The target is the regulator of nucleoside diphosphate kinase from Planctomycetia.

Target sequence: MTSQIVAVTRVDLQRLQTLLQSEFAVALGGGRSHLTELDNALSRASVVESEEMVPDVVTMNSTVELLDLDRNDAETYTLVYPDEACIAEGKLSILSPLGAAVFGRRVGQSVSLHLLHCKTNKRVTRIYFQPERAGAFQL

Starting nanobody, numbered sequentially along the chain: EVQLVESGGGLVQPGRSLTLSCAASGFTVSNVPMGWYRQAPGKQRELVAAIYGAASNPADSVKGRFTISRDNAKNSIYLQMNSLRPEDTALYYCAALSMKRPTRIYWGQGTQVTVSS

Computed backbone of the complex, before any changes:
């Protein structure tokens, strides 16, 4: 599925491009189509300063509620850079299929994922914390 | 504090095998992109193999001979080097791309591999 990013902060864009365009990512890119889709979506996204980011867009370090549309069950994740990833704590890596798909989405938008031949549908229902809304621009 | 400690280097005859190890501390190896670089005298440092999650790729120059792997329990990555050639002689570095501020590659101190008769 094609990723769509409503807006990205300049800071997040620079950090994500460093990650996705690194020699590591180039060496590993052949097996990770969701990261190619993320990189392409970033190149098309509107770039804003952190102070200008609207509060209902999923940014890096946002804590979001996702509704599993197939199970009607809510899940809470904090979308993080890879170093901080910890599924047991709900810290979802941007490099994961789900993390890449939800980044830059707006509250109310849905994403579809294909994992191990299964299609999974999720909707972003809330953002409990967005660094930009909270003025936590160092995140 | 992030630290990467390489081991397993040495002098080896052409055609033989060697396994390099990199023990990591300060982060979980499965979380970040990692790899092995090498630098021969007078040459630029080059990526030899990369690993992240379930994906791994050796560089074209060593494809079929070198394999990168990870052991999460030991928080370590490895480079299995088979069919070694004199041109593989280099200082081998473990590297990890950290997205912490500042975003940068962390390097080990290196382990020397020398392939000669």
């Amino acid at each position: 599925m094609t990723s769509q990013i409503v807006a990205v902060t300049r800071v997040d864009l620079q950090r994500l491009q460093t990650l996705l365009q690194s020699e590591f990512a180039v060496a590993l890119g052949g097996g990770r189509s969701h990261l190619t889709e993320l990189d392409n979506a970033l190149s098309r996204a509107s770039v804003v300063e952190s102070e200008e980011m609207v509060p209902d867009v999923v940014t890096m370090n946002s804590t979001v509620e996702l509704l599993d549309l197939d199970r009607n069950d809510a899940e809470t994740y904090t979308l993080v850079y890879p170093d901080e990833a910890c599924i047991a704590e709900g810290k979802l890596s941007i490099l994961s299929p789900l993390g890449a798909a939800v980044f830059g989405r707006r509250v109310g938008q849905s994403v579809s994922l294909h994992l191990l031949h299964c299609k999974t549908n999720k909707r972003v229902t809330r953002i409990y914390f967005q660094p930009e809304r909270a003025g936590a621009f160092q995140l | 504090e992030v630290q990467l400690v390489e081991s397993g280097g040495g002098l080896v005859q052409p055609g033989r095998s060697l396994t390099l190890s990199c023990a990591a501390s300060g982060f979980t190896v499965s979380n970040v992109p990692m790899g092995w670089y090498r630098q021969a005298p007078g040459k630029q440092r080059e990526l030899v193999a990369a690993i992240y999650g379930a994906a791994s790729n050796p560089a074209d120059s060593v494809k079929g001979r070198f394999t990168i792997s990870r052991d999460n329990a030991k928080n370590s990555i490895y480079l299995q080097m088979n069919s070694l050639r004199p041109e593989d002689t280099a200082l081998y570095y473990c590297a990890a791309l950290s997205m912490k501020r500042p975003t940068r590659i962390y390097w080990g101190q290196g382990t020397q591999v020398t392939v000669s008769s």

Nothing here is measured in a laboratory: the structures are computed, and each effect is judged from the predicted interface.

## Candidate 1: A55I/S98I/M99L

The A55I/S98I/M99L variant is predicted to associate with the target far less readily than the template, the best design so far. In the template, S98 hydrogen-bonds to target D83, M99 lies against target R15, L19, Y81 and P82, and A55 is peripheral. The variant cannot be placed reliably, so its contacts offer no explanation.

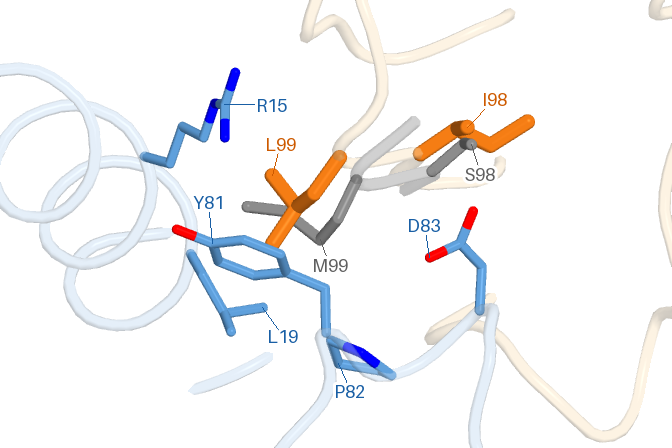
M99L and S98I near target R15, L19, Y81, P82 and D83, with old side chains gray, new ones orange and target residues blue. Each close-up shows one of several predicted models, with close polar atoms joined by dashes; the discussion ignores those that don't recur across predictions.

## Candidate 2: V32W/N57I

With V32W/N57I introduced, predicted affinity falls. W32 rests on target D83 as valine does, while I57 replaces a hydrogen bond to the backbone of target A27 with packing. Binder S98 and M99 also lose their hydrogen bonds to target D83, which may contribute to the decline.

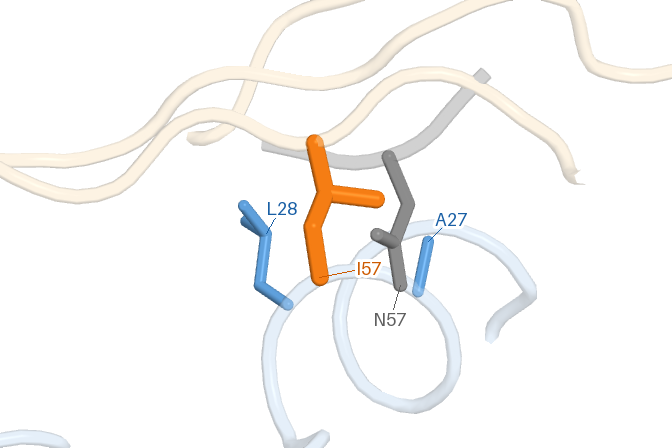
N57I beside target A27 and L28.

## Candidate 3: P33I/Y52G

The effect of P33I/Y52G is to improve predicted binding, and both swaps enter the template. Where proline meets only target F24, I33 also reaches L28, P82 and D83. Removing the tyrosine sacrifices contact with target L95, but neighbouring binder G53 gains a main-chain hydrogen bond to target P82. Fuller packing, a closer CDR2 backbone or both could be responsible.

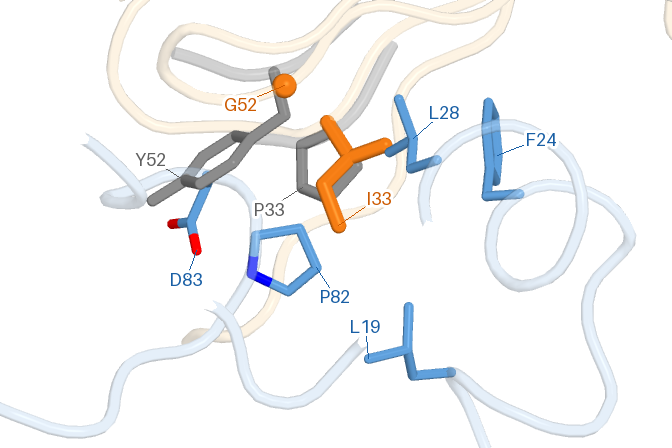
P33I and Y52G among target L19, F24, L28, P82 and D83, with the old binder laid onto the new pose.

## Candidate 4: G52K/G53R

The G52K/G53R variant is expected to associate much less readily than the template. K52 gains packing against target L28 and a hydrogen bond to the P82 backbone, but R53 gives up glycine's main-chain bonds to target P82 and D83. Long side chains may keep this loop from lying flush against the target.

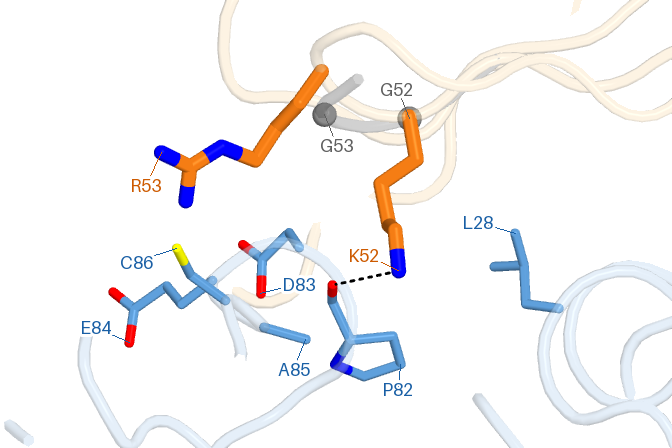
G53R and G52K near target L28 and P82 to C86, with the old binder laid onto the new pose.

## Candidate 5: A54D/R101G

With A54D/R101G in place, modelled affinity drops. Alanine's main-chain bond to target A85 disappears, and D54 finds no stable partner. G101 bonds to target R15 through its backbone, replacing arginine's bond to the backbone of target F137. Both loops change their contacts, so neither swap can be blamed alone.

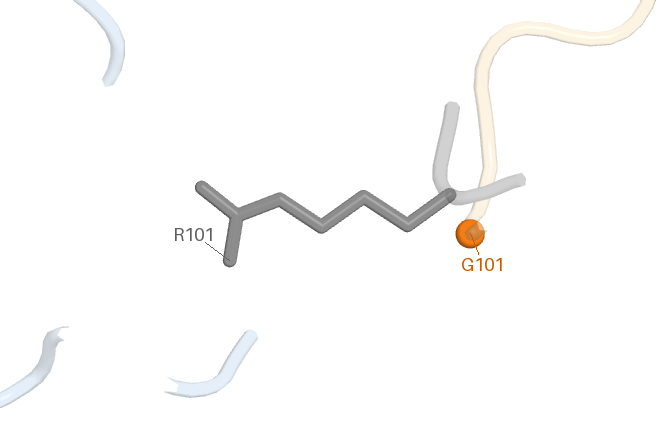
R101G, with the old binder laid onto the new pose and no target residue near enough to draw.

## Candidate 6: N31S/T103P

What N31S/T103P does to predicted binding is improve it, and the pair is carried forward. Binder position 31 only grazes target D83 before and after. Threonine at 103 contacts target T18 alone, whereas proline also covers Q14 and R15 on the same helix, and binder R101 gains contacts with target Q138 and L139. The rigid ring plausibly supplies packing surface while steadying CDR3.

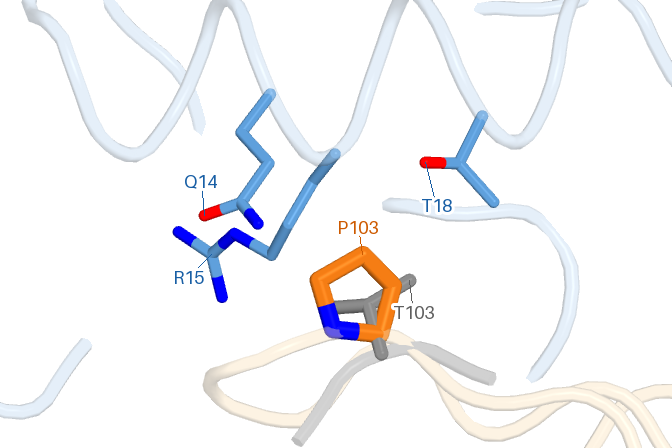
T103P beside target Q14, R15 and T18.

## Candidate 7: S31K/R101W

The S31K/R101W variant is predicted to associate about as readily as the template, which is retained. K31 remains peripheral. Tryptophan lies against target V11 and Q14, losing arginine's bonds to the backbone of target F137 and L139 but also removing a positive charge near target R15. These effects may cancel.

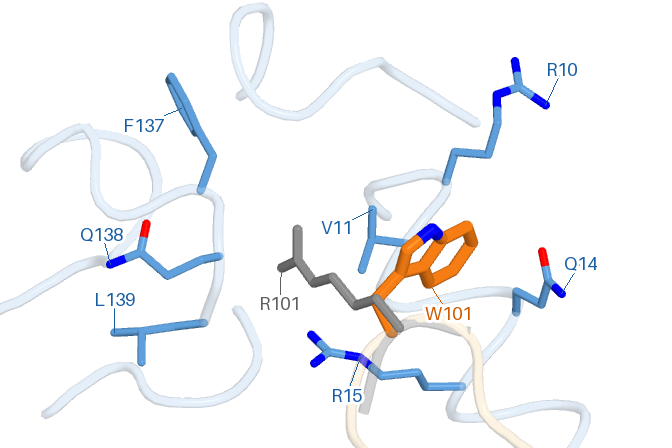
R101W near target V11, Q14, R15 and F137 to L139.

## Candidate 8: G53D/P103D

With G53D/P103D introduced, computed affinity falls steeply, and no dependable arrangement of the complex emerges. In the template, G53 bonds to the main chain of target P82 and D83, while P103 covers target Q14, R15 and T18. Aspartate might be repelled by target D83 at the first site and pack poorly at the second.

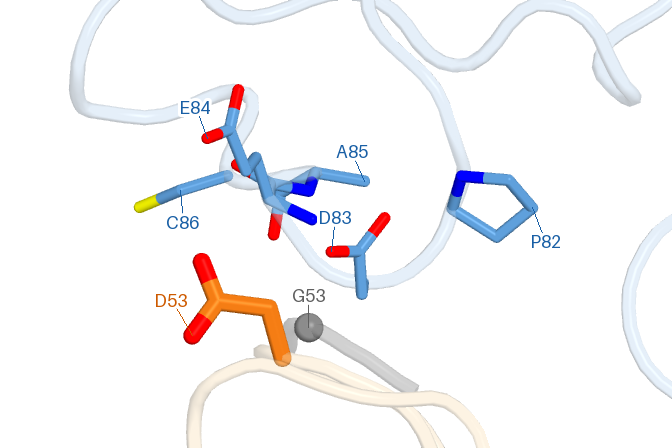
G53D near target P82 to C86, with the variant laid onto the template's pose.

## Candidate 9: S31R/G35N

The effect of S31R/G35N is to reduce predicted binding sharply. In the template, S31 only brushes target D83, and G35 only brushes target F24. Asparagine could crowd that aromatic ring with a polar group, but the variant's position is too uncertain to establish a cause.

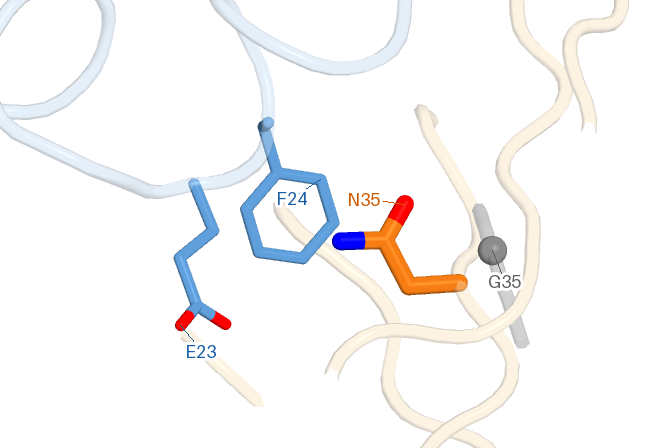
G35N beside target E23 and F24.

## Candidate 10: G53K/P103G

The G53K/P103G variant is modelled as associating less readily than the template. K53 trades main-chain bonding for packing against target D83 and E84, bringing its charge near target K91, and binder A54 loses its bond to target A85. G103 offers a backbone bond to target Q14 in place of proline's broad contact. Either change could be costly.

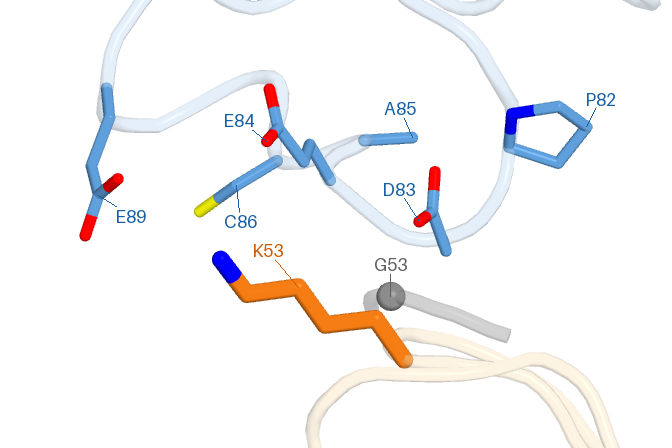
G53K near target P82 to C86 and E89.

## Candidate 11: G52Y/M99L

With G52Y/M99L in place, predicted affinity declines. The restored tyrosine contacts target P82 and bonds to its backbone, while binder G53 loses its own bond there, reversing a gain of candidate 3. L99 keeps the backbone bond to target R15 but shifts its packing from R15 to P82. The result fits a need for little bulk at binder position 52, without isolating it.

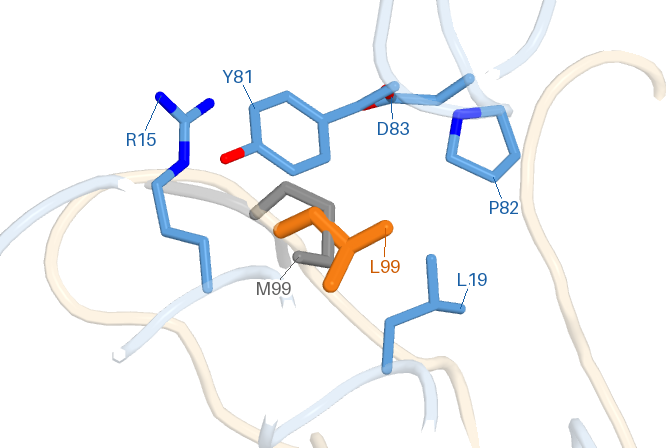
M99L among target R15, L19, Y81, P82 and D83.

## Candidate 12: M99L/P103A

What M99L/P103A does to computed binding is reduce it. Leucine preserves contact with target L19 and Y81 but lacks methionine's packing against R15. Alanine reaches target T18 but not Q14 or R15. Both swaps thus uncover part of the same helix, a likely source of the loss.

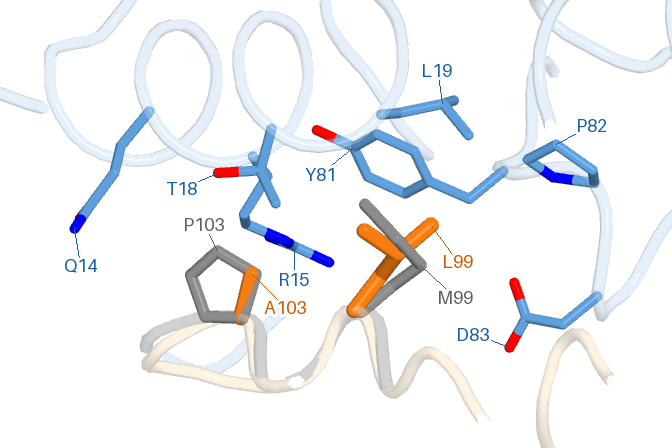
M99L and P103A near target Q14, R15, T18, L19 and Y81.

## Candidate 13: I51L/A54D/N57F

The I51L/A54D/N57F variant is predicted to associate more readily, and it becomes the template. D54 keeps alanine's main-chain bond to target A85 and its contact with C86, adding a hydrogen bond to the I87 backbone. F57 rests against target A27 instead of bonding to it, position 51 stays marginal, and binder Y37 gains a bond to target E23.

A carboxylate is well suited to accepting a bond from a backbone amide, though the three swaps share the credit. The same aspartate finds no partner in candidate 5, suggesting that its value depends on the surrounding sequence.

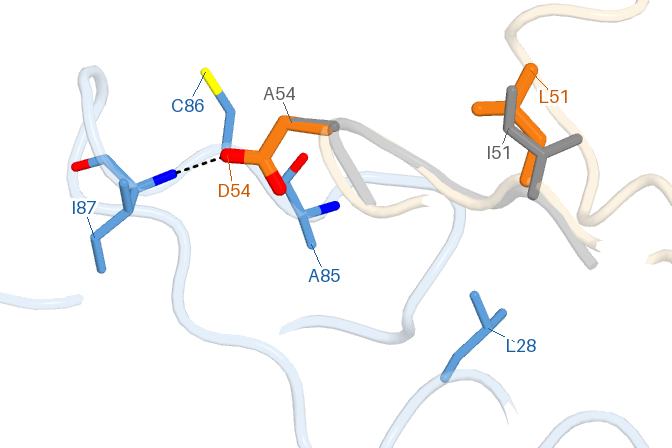
A54D and I51L near target L28, A85, C86 and I87.

## Candidate 14: G35A/F57S/R101I

With G35A/F57S/R101I introduced, expected affinity falls. A35 meets target F24, S57 bonds to the backbone of target A27, and I101 lies against target V11 and R15. These contacts apparently fail to offset the loss of arginine's bonds to target F137 to L139, and of packing by binder A50 and M99 against target F24 and L19, respectively.

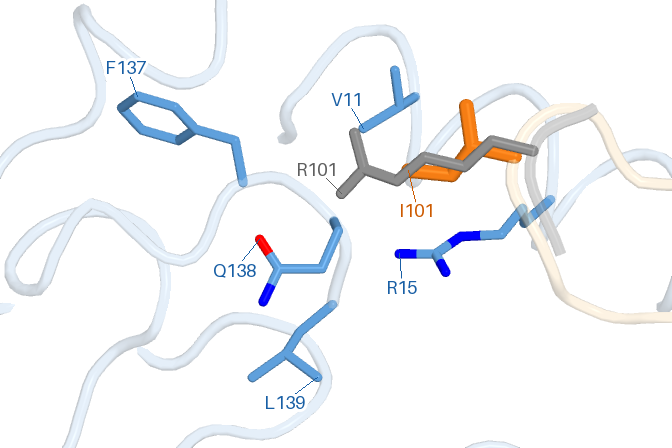
R101I near target V11, R15 and F137 to L139.

## Candidate 15: P102K/P103D

The effect of P102K/P103D is to weaken predicted binding. Binder position 102 goes from slight contact with target Q14 to none that persists. D103 merely skims target T18, giving up proline's contact with Q14 and R15. Binder R101 also loses its hold on target V11 and F137, suggesting that one or both prolines help shape the loop.

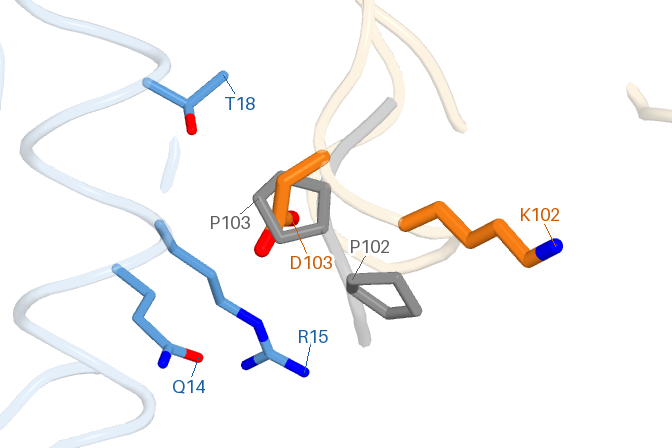
P103D and P102K beside target Q14, R15 and T18.

## Candidate 16: G53L/A55F

The G53L/A55F variant is expected to associate far less readily than the template. L53 contacts target E84 and F55 settles against target L28, but glycine's main-chain bonds to target P82 and D83 vanish. Binder framework residue L47 also parts from target E23 and F24, so added bulk in CDR2 may disturb the wider interface.

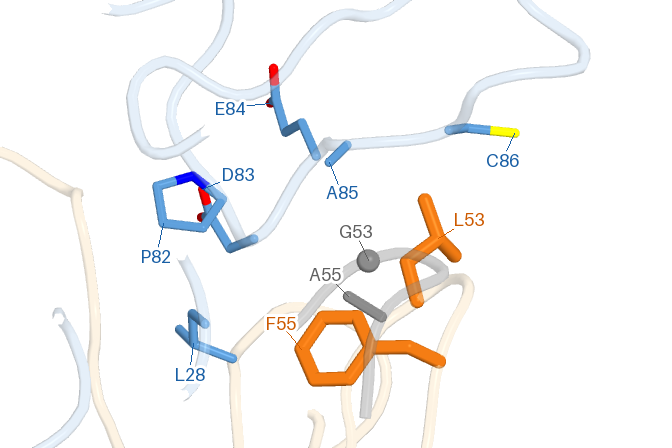
G53L and A55F near target L28 and P82 to C86.

## Candidate 17: S56T/R101Q

With S56T/R101Q in place, predicted affinity holds steady, and the template is unchanged. Binder position 56 hardly reaches target L28 in either form. Glutamine keeps contact with target V11 while shedding both arginine's bonds to target F137 to L139 and its charge near target R15, possibly the same balance as in candidate 7.

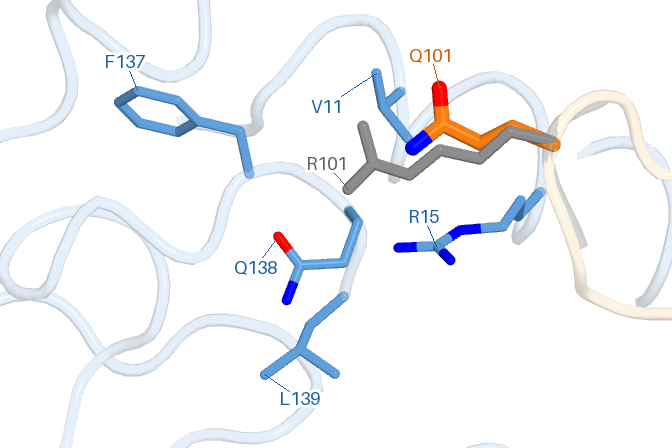
R101Q near target V11, R15 and F137 to L139.

## What the predictions favor

The best design overall is candidate 13, which carries N31S/P33I/I51L/Y52G/A54D/N57F/T103P and is predicted to bind far better than the starting nanobody.

Final sequence: EVQLVESGGGLVQPGRSLTLSCAASGFTVSSVIMGWYRQAPGKQRELVAALGGDASFPADSVKGRFTISRDNAKNSIYLQMNSLRPEDTALYYCAALSMKRPPRIYWGQGTQVTVSS

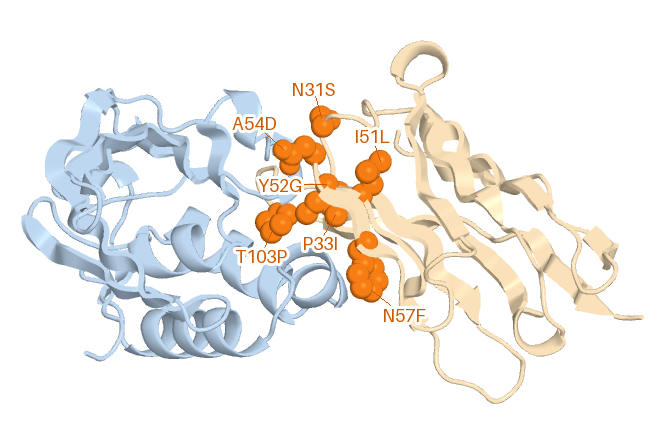
The final complex, with the target pale blue, the binder pale orange and side chains that differ from the start as orange spheres.

Because every candidate combines swaps, preferences at single positions are inferences. The predictions favor hydrophobic coverage of the target's helical surface at L19, F24, A27 and L28, supplied by binder I33, L47, A50, F57 and L97. At its edge, target E23 takes a hydrogen bond from binder Y37 and a salt bridge from binder R45.

Along target P82 to I87, they favor close backbone contact: glycine at binder positions 52 and 53, followed by a short hydrogen-bond acceptor, aspartate, at 54. Around target Q14 to L19, they favor flexible methionine at binder position 99 and rigid proline at 103. Binder position 101 appears more tolerant, since candidates bearing tryptophan or glutamine match those with arginine, although those bearing glycine or isoleucine fare worse.

The clearest thing to avoid is a side chain at binder position 53, where basic, acidic and hydrophobic replacements all accompany weaker predicted binding. Bulk at 35 or 52, leucine at 99 and loss of proline at 103 also appear disfavored.